Designing a nanobody against a Serratia leucine-rich repeat variant

The starting design is a nanobody whose CDR loops rest on a mostly helical surface of its target, a leucine-rich repeat variant protein from Serratia. All structures and binding effects here are a model's presumably sensible estimates, not measurements.

Target sequence: MINSAKEFITLRESDNPDDYHRAIHEDIHADVWDDVIDNHPDMKVWIIANKNVPLRILKKLVNDQNKDVRFSIAMKRKLDFDLFDKLASDEDYSVRLCIARNKKVPTEILKKLSNDHEETIREVANQKLGN

Starting nanobody: QVQLQESGGGLVQAGGSLRLSCAASGRTLFISAMGWFRQAPGKEREFVAAIRLRSGETKYVDSVKGRFTISRDNSKNTVYLEMNSLKPEDTAVYYCGAKLANEENTTDPDEYFYWGQGTQVTVSS

Predicted starting complex, target first:
């Protein structure tokens, strides 16, 4: 278990493959999520990459001003419908495309994206819908 | 957005060598691994080699082990494929792919988010 923001950052920044693997897969103590978000904003994208990230953290960050944070959320397969819906309407083209390509994207969200103003997003959505 | 540009393809005699390059530009922050895939006419795109950019860990399809070497230069956001002892069956279009930060399967082309346009490698007997 990762028990501090310092431990998480050390593991994430390590060149040792085992340390990097721990940062992605190991459980993180409940207090560490909020500490990283509040005090280490450059690490937001990396703590979201952890496989145990709580849905509440994704929802807390879905409106983040940094499109890279929103993009990192869009890569998650554990999104609920509300997160899919919100990110499918994101102002950033790359975030919306990421949702269209997400392996867990609901059919309803693909239908919405089939009407996106960007041609590439419409093409991806239609391909997945079988159109 | 990420753009991938392959270079270094060409025509070579069997037993010869080529070095492929793939340069990544744009929003490269989320790229966790890069790989080479190849596609012969009428065939599916098949895995050749991959490298995890942070760790340097590599993986190869069995048919190229000992002949091909994948490497990286993180300062240039570039990966290389050194191809030695080339055989006619290595003839294909070689594609560079970039994988986003999910860290797991580097051999599955469906797990790659960005692709280059490809570079032709032709090995004559």

Residues are numbered sequentially along each chain, not by an antibody scheme. In CDR1, F30 lies against target V45, D68, F71, S72 and M75, L29 touches target W46 and D68, and R27 forms salt bridges with target D68 and D92. In CDR2, R54 meets target R12, E13 and Y20. In CDR3, L100 rests on target F71 and M75, E111 pairs with target R77 and K103, and F113 sits against target C98 and R101.

1. What do S55W, D110S and F113Y do together? Prediction: they boost binding. In CDR2, S55 only grazes target P17, whereas the larger W55 covers P17 and Y20 and hydrogen-bonds to the D15 backbone. In CDR3, S110 gives up a marginal contact with target K103, while Y113 stays against target R101 and hydrogen-bonds to the C98 backbone. No single mutation can be credited here, and all three are carried forward.

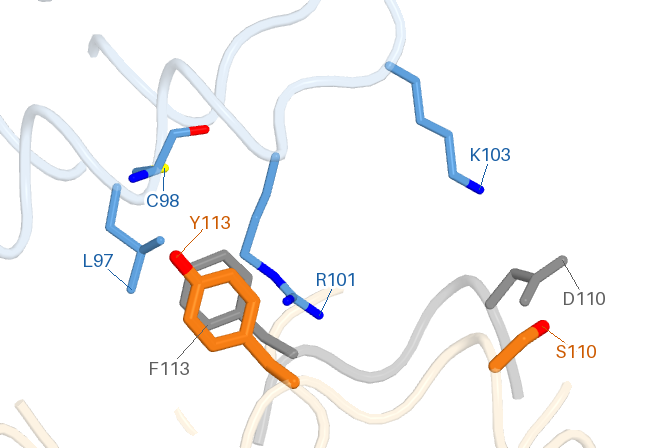
F113Y and D110S near target L97, C98, R101 and K103, with old side chains gray, new ones orange and target residues blue. Dashes in these pictures mark polar contacts in a single prediction; the text counts only contacts that most of the models share.

2. How does W55T compare with this design? Prediction: it is harmless, leaving binding about the same. Threonine loses the hydrogen bond to target D15 but still lies against P17 and Y20, which suggests that a large ring is unnecessary here. The best design so far keeps W55.

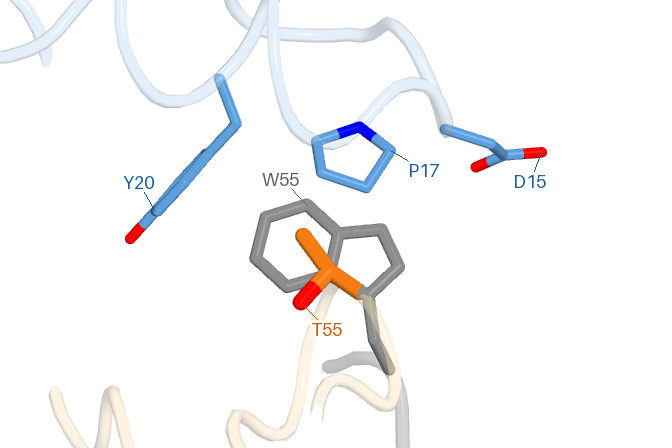
W55T beside target D15, P17 and Y20.

3. What happens with F30Y? Prediction: it diminishes binding. F30 occupies a largely nonpolar patch around target V45, F71 and M75, where an added hydroxyl may be hard to accommodate. The mutant cannot be placed reliably on the target, so its contacts are unknown. F30 stays.

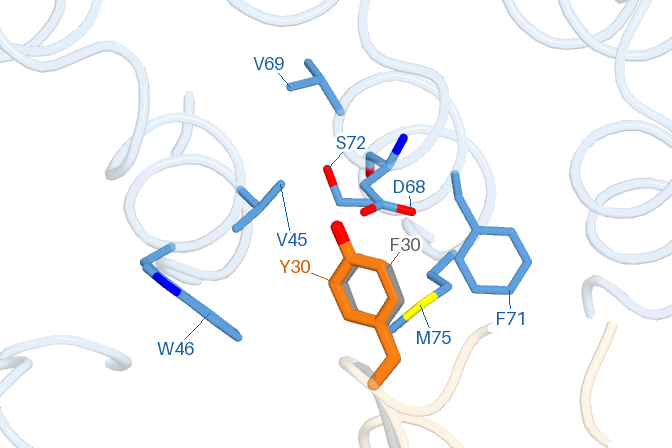
F30Y laid onto the earlier pose, among target V45, D68, F71, S72 and M75.

4. Does W55I change binding? Prediction: it is harmful, so W55 remains. Isoleucine might seem a reasonable partner for target P17 and Y20, the rings that tryptophan touches. However, no dependable bound arrangement emerges, and contacts cannot explain the loss.

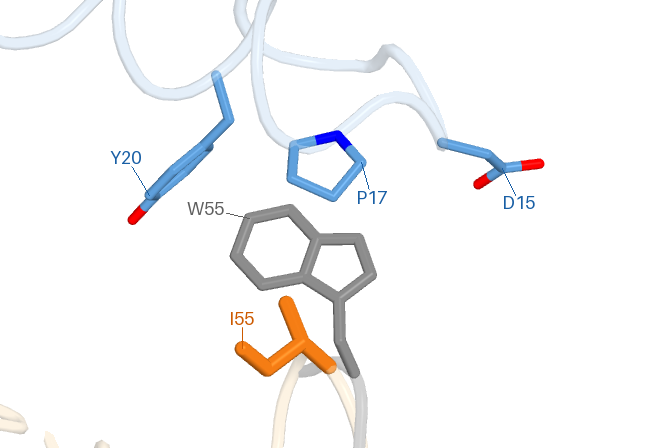
W55I laid onto the earlier pose, near target D15, P17 and Y20.

5. What is the effect of K99L in CDR3? Prediction: it boosts binding. Neither lysine nor leucine makes a lasting contact with the target, so the interface offers no direct explanation. Removing the charge or altering the loop's preferred shape might matter. This mutant becomes the best design so far.

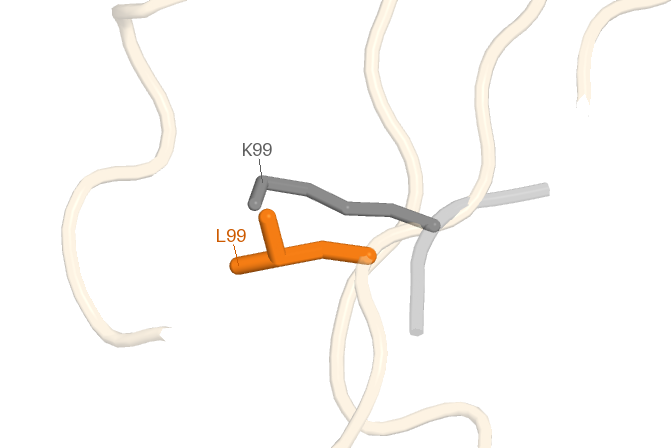
K99L, with no target residue close enough to be drawn.

6. How does F30L fare? Prediction: binding diminishes. Leucine retains target V45 and F71 but no longer reaches D68, S72 or M75, and the neighbouring binder L29 also loses target D68. CDR3 gains contacts elsewhere, yet a smaller nonpolar side chain apparently fills too little of this patch. F30 is kept.

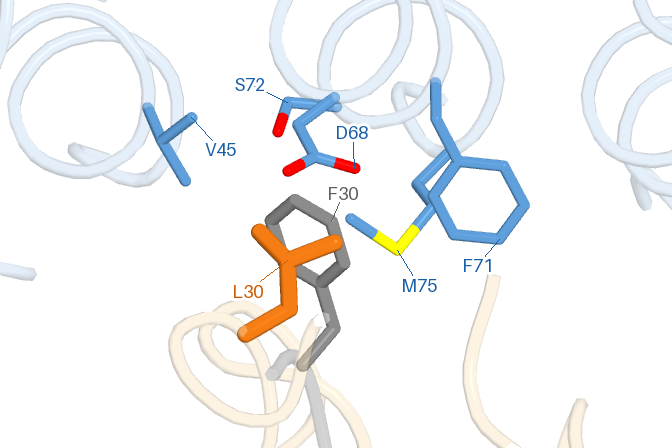
F30L among target V45, D68, F71, S72 and M75.

7. What follows from combining W55D, N102F and Y113F? Prediction: the combination is harmful. D55 keeps target P17 but loses D15 and Y20. In CDR3, F102 exchanges asparagine's hydrogen bond to the target M75 backbone for broad contact with I48, A49, S72, M75 and K76, while F113 still touches target C98 and R101. The cost cannot be assigned to one mutation, and none is kept.

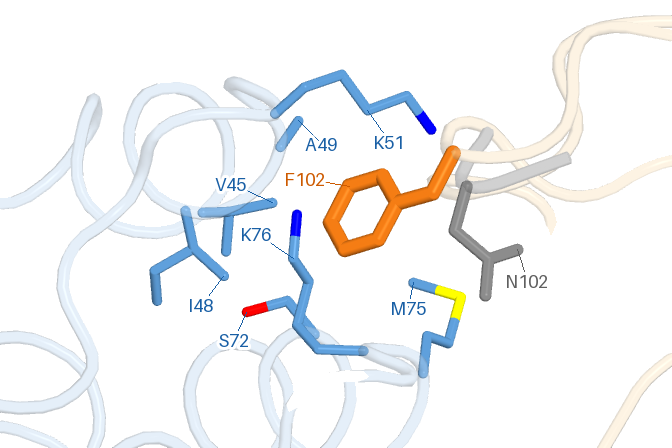
N102F among target I48, A49, K51, S72, M75 and K76.

8. And what of W55S, N102G and N105D? Prediction: together they diminish binding. Serine reaches only target P17. Glycine has no side chain to lay against target M75, although its backbone hydrogen-bonds to K51, and binder position 105 makes no stable contact before or after. Shrinking either contacting side chain could contribute, and the mutant is set aside.

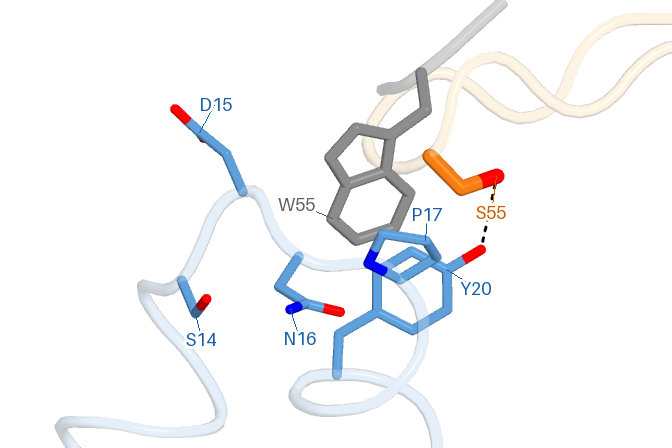
W55S near target S14, D15, N16, P17 and Y20.

9. What does W55T do now that the binder carries L99? Prediction: it is helpful. Threonine again holds target P17 and Y20 and gives up D15. This time binder F30 also reaches target W46, binder R54 hydrogen-bonds to the target E13 backbone, and binder E57 meets target P17. The smaller residue may let the nanobody settle differently, a benefit that seems to depend on the surrounding sequence. T55 is carried forward.

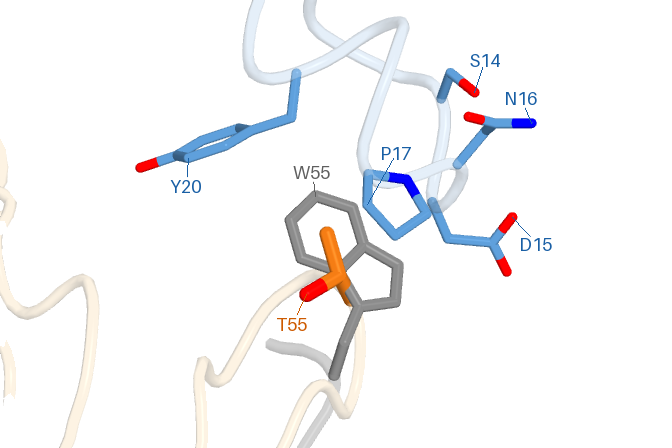
W55T near target S14, D15, N16, P17 and Y20.

10. How does the design respond to F30N? Prediction: binding is greatly diminished. Asparagine still touches target F71 and M75 and hydrogen-bonds to S72, but loses V45, W46 and D68. A small polar group seems a poor substitute for a ring spanning this patch, and F30 remains.

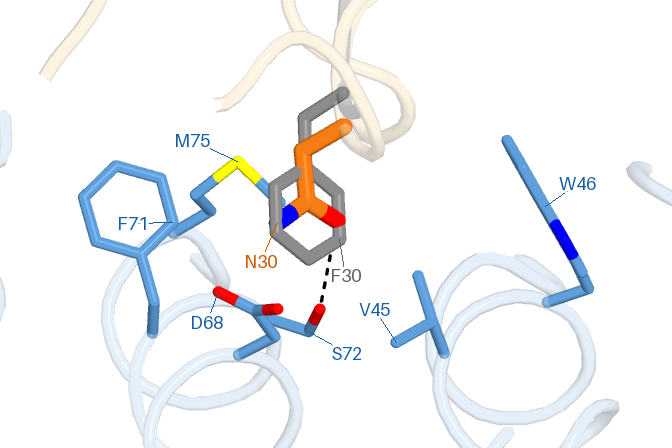
F30N among target V45, W46, D68, F71, S72 and M75.

11. What about L100R in CDR3? Prediction: it is very harmful. Leucine covers target F71 and M75, part of the nonpolar surface that binder F30 uses. Burying a charge there would probably be costly, though the mutant's placement is too uncertain to confirm this. L100 stays.

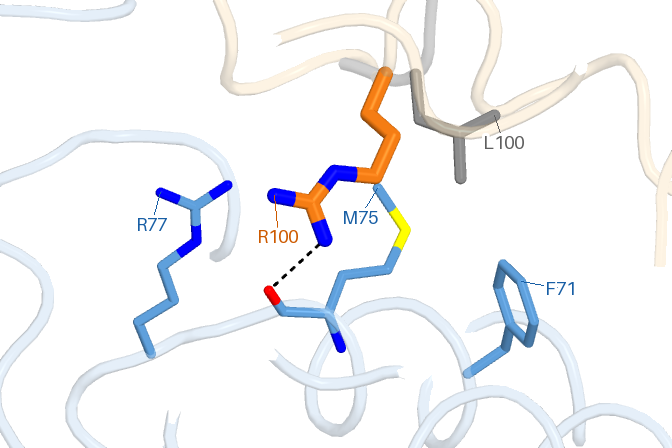
L100R beside target F71, M75 and R77.

12. What is the joint effect of L29R, Y113I and Y114H? Prediction: they sharply diminish binding and are not kept. Beforehand, L29 rests on target W46 and D68, Y113 lies against target R101, and Y114 just brushes target F71. The mutant has no trustworthy bound structure, so disrupted packing is only a possibility, and no mutation can be singled out.

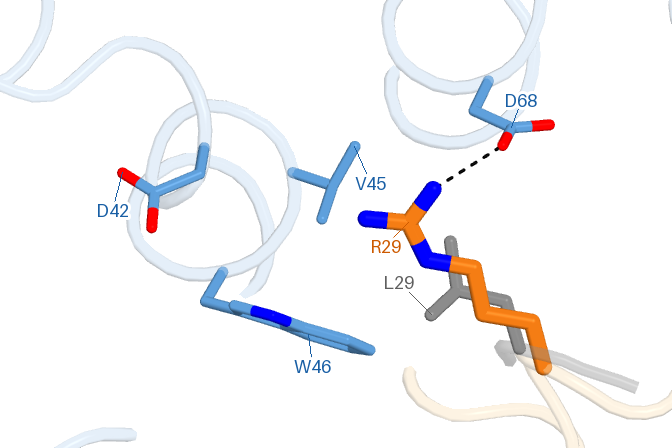
L29R near target D42, V45, W46 and D68.

13. What does Y113F do alone? Prediction: it is harmful. Phenylalanine keeps the packing and backbone hydrogen bond with target R101 and even adds L97 and C98, so local contacts do not explain the result. Farther away, binder R27 loses target S94 and binder E57 loses target P17, perhaps reflecting a shift in seating. Y113 is retained.

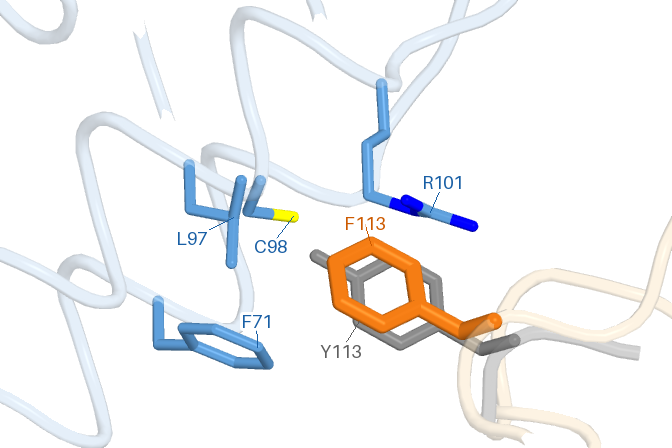
Y113F near target F71, L97, C98 and R101.

14. How does F30Y behave with L99 and T55 in the binder? Prediction: it strongly diminishes binding. Tyrosine keeps target V45, D68 and F71 and hydrogen-bonds to the D68 backbone, but loses W46, S72 and M75. Satisfying the hydroxyl may draw the ring away from its best packing. The best design so far is unchanged.

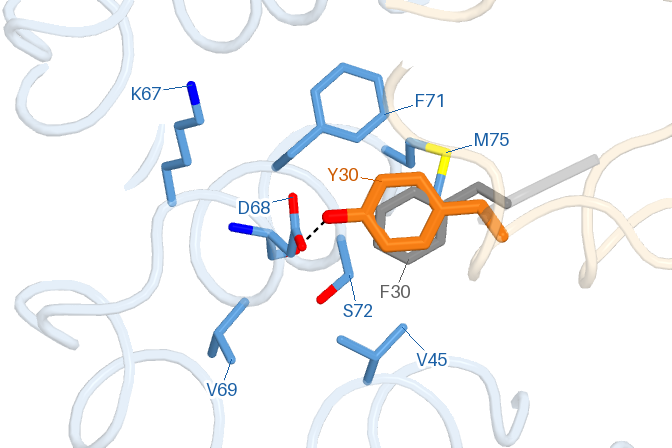
F30Y among target V45, D68, F71, S72 and M75.

15. What comes of E111L in CDR3? Prediction: it boosts binding. Although E111 forms salt bridges in the starting design, by now it only skims target K103. Leucine makes glancing contact with target R77 and K103. It may suit their hydrocarbon stems, but such light contacts explain little. L111 is carried forward.

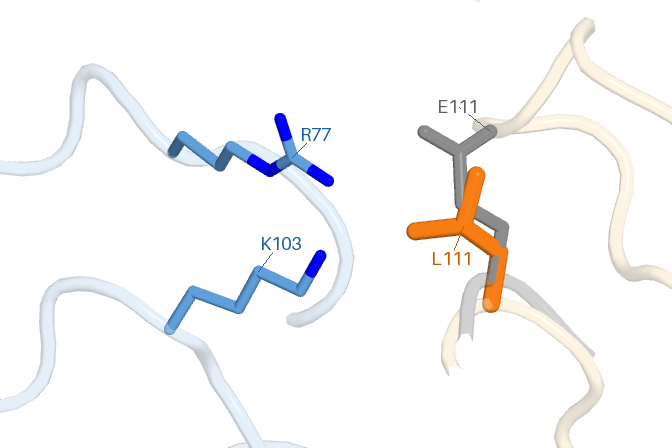
E111L beside target R77 and K103.

16. How does N102K affect the design? Prediction: it is very harmful. Lysine preserves the packing and hydrogen bond with target M75, but the bond from the binder backbone to target K51 disappears, and binder T55 loses target Y20. A positive charge near target K51, K76 and R77 is plausibly repelled. N102 stays.

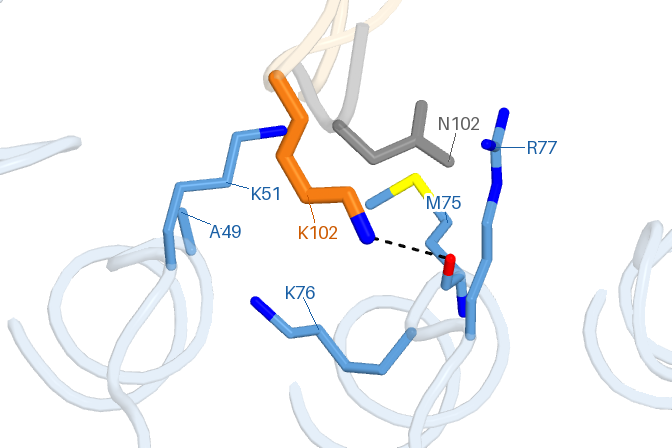
N102K among target A49, K51, M75, K76 and R77.

The best design overall is mutant 15, which carries S55T, K99L, D110S, E111L and F113Y. It is predicted to bind far better than the start, and its interface is modelled with confidence.

Final nanobody: QVQLQESGGGLVQAGGSLRLSCAASGRTLFISAMGWFRQAPGKEREFVAAIRLRTGETKYVDSVKGRFTISRDNSKNTVYLEMNSLKPEDTAVYYCGALLANEENTTDPSLYYYWGQGTQVTVSS

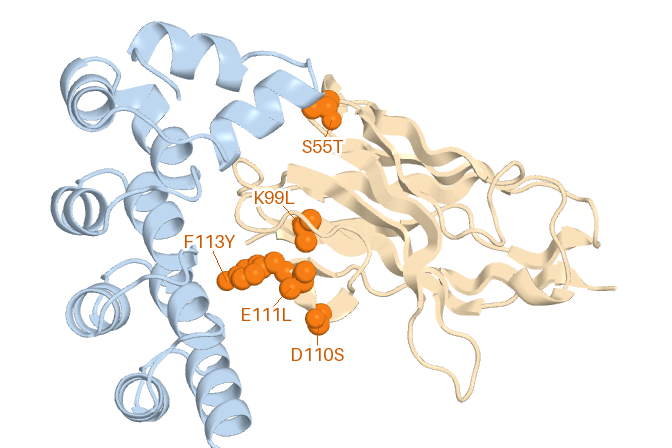
The final complex, with the target pale blue, the binder pale orange and side chains that differ from the start as orange spheres.

The predictions favor a binder that covers the target's nonpolar patch of V45, W46, F71 and M75 with phenylalanine at position 30 and leucine at 100, flanked by L29. Around this core, they favor a residue at binder position 55 that reaches both target P17 and Y20, preferably threonine once L99 is present, along with asparagine at 102 against target M75 and tyrosine at 113 against target R101. Leucines at 99 and 111 are favored despite little or no direct contact. Binder R27, paired with target D68 and D92, and binder R54, against target Y20, also belong to the modelled interface, although neither is varied.

The predictions argue against tyrosine, leucine or asparagine at binder position 30, positive charge at 100 or 102, isoleucine at 55 and phenylalanine at 113. At position 30 especially, they favor broad nonpolar coverage over an extra hydrogen bond.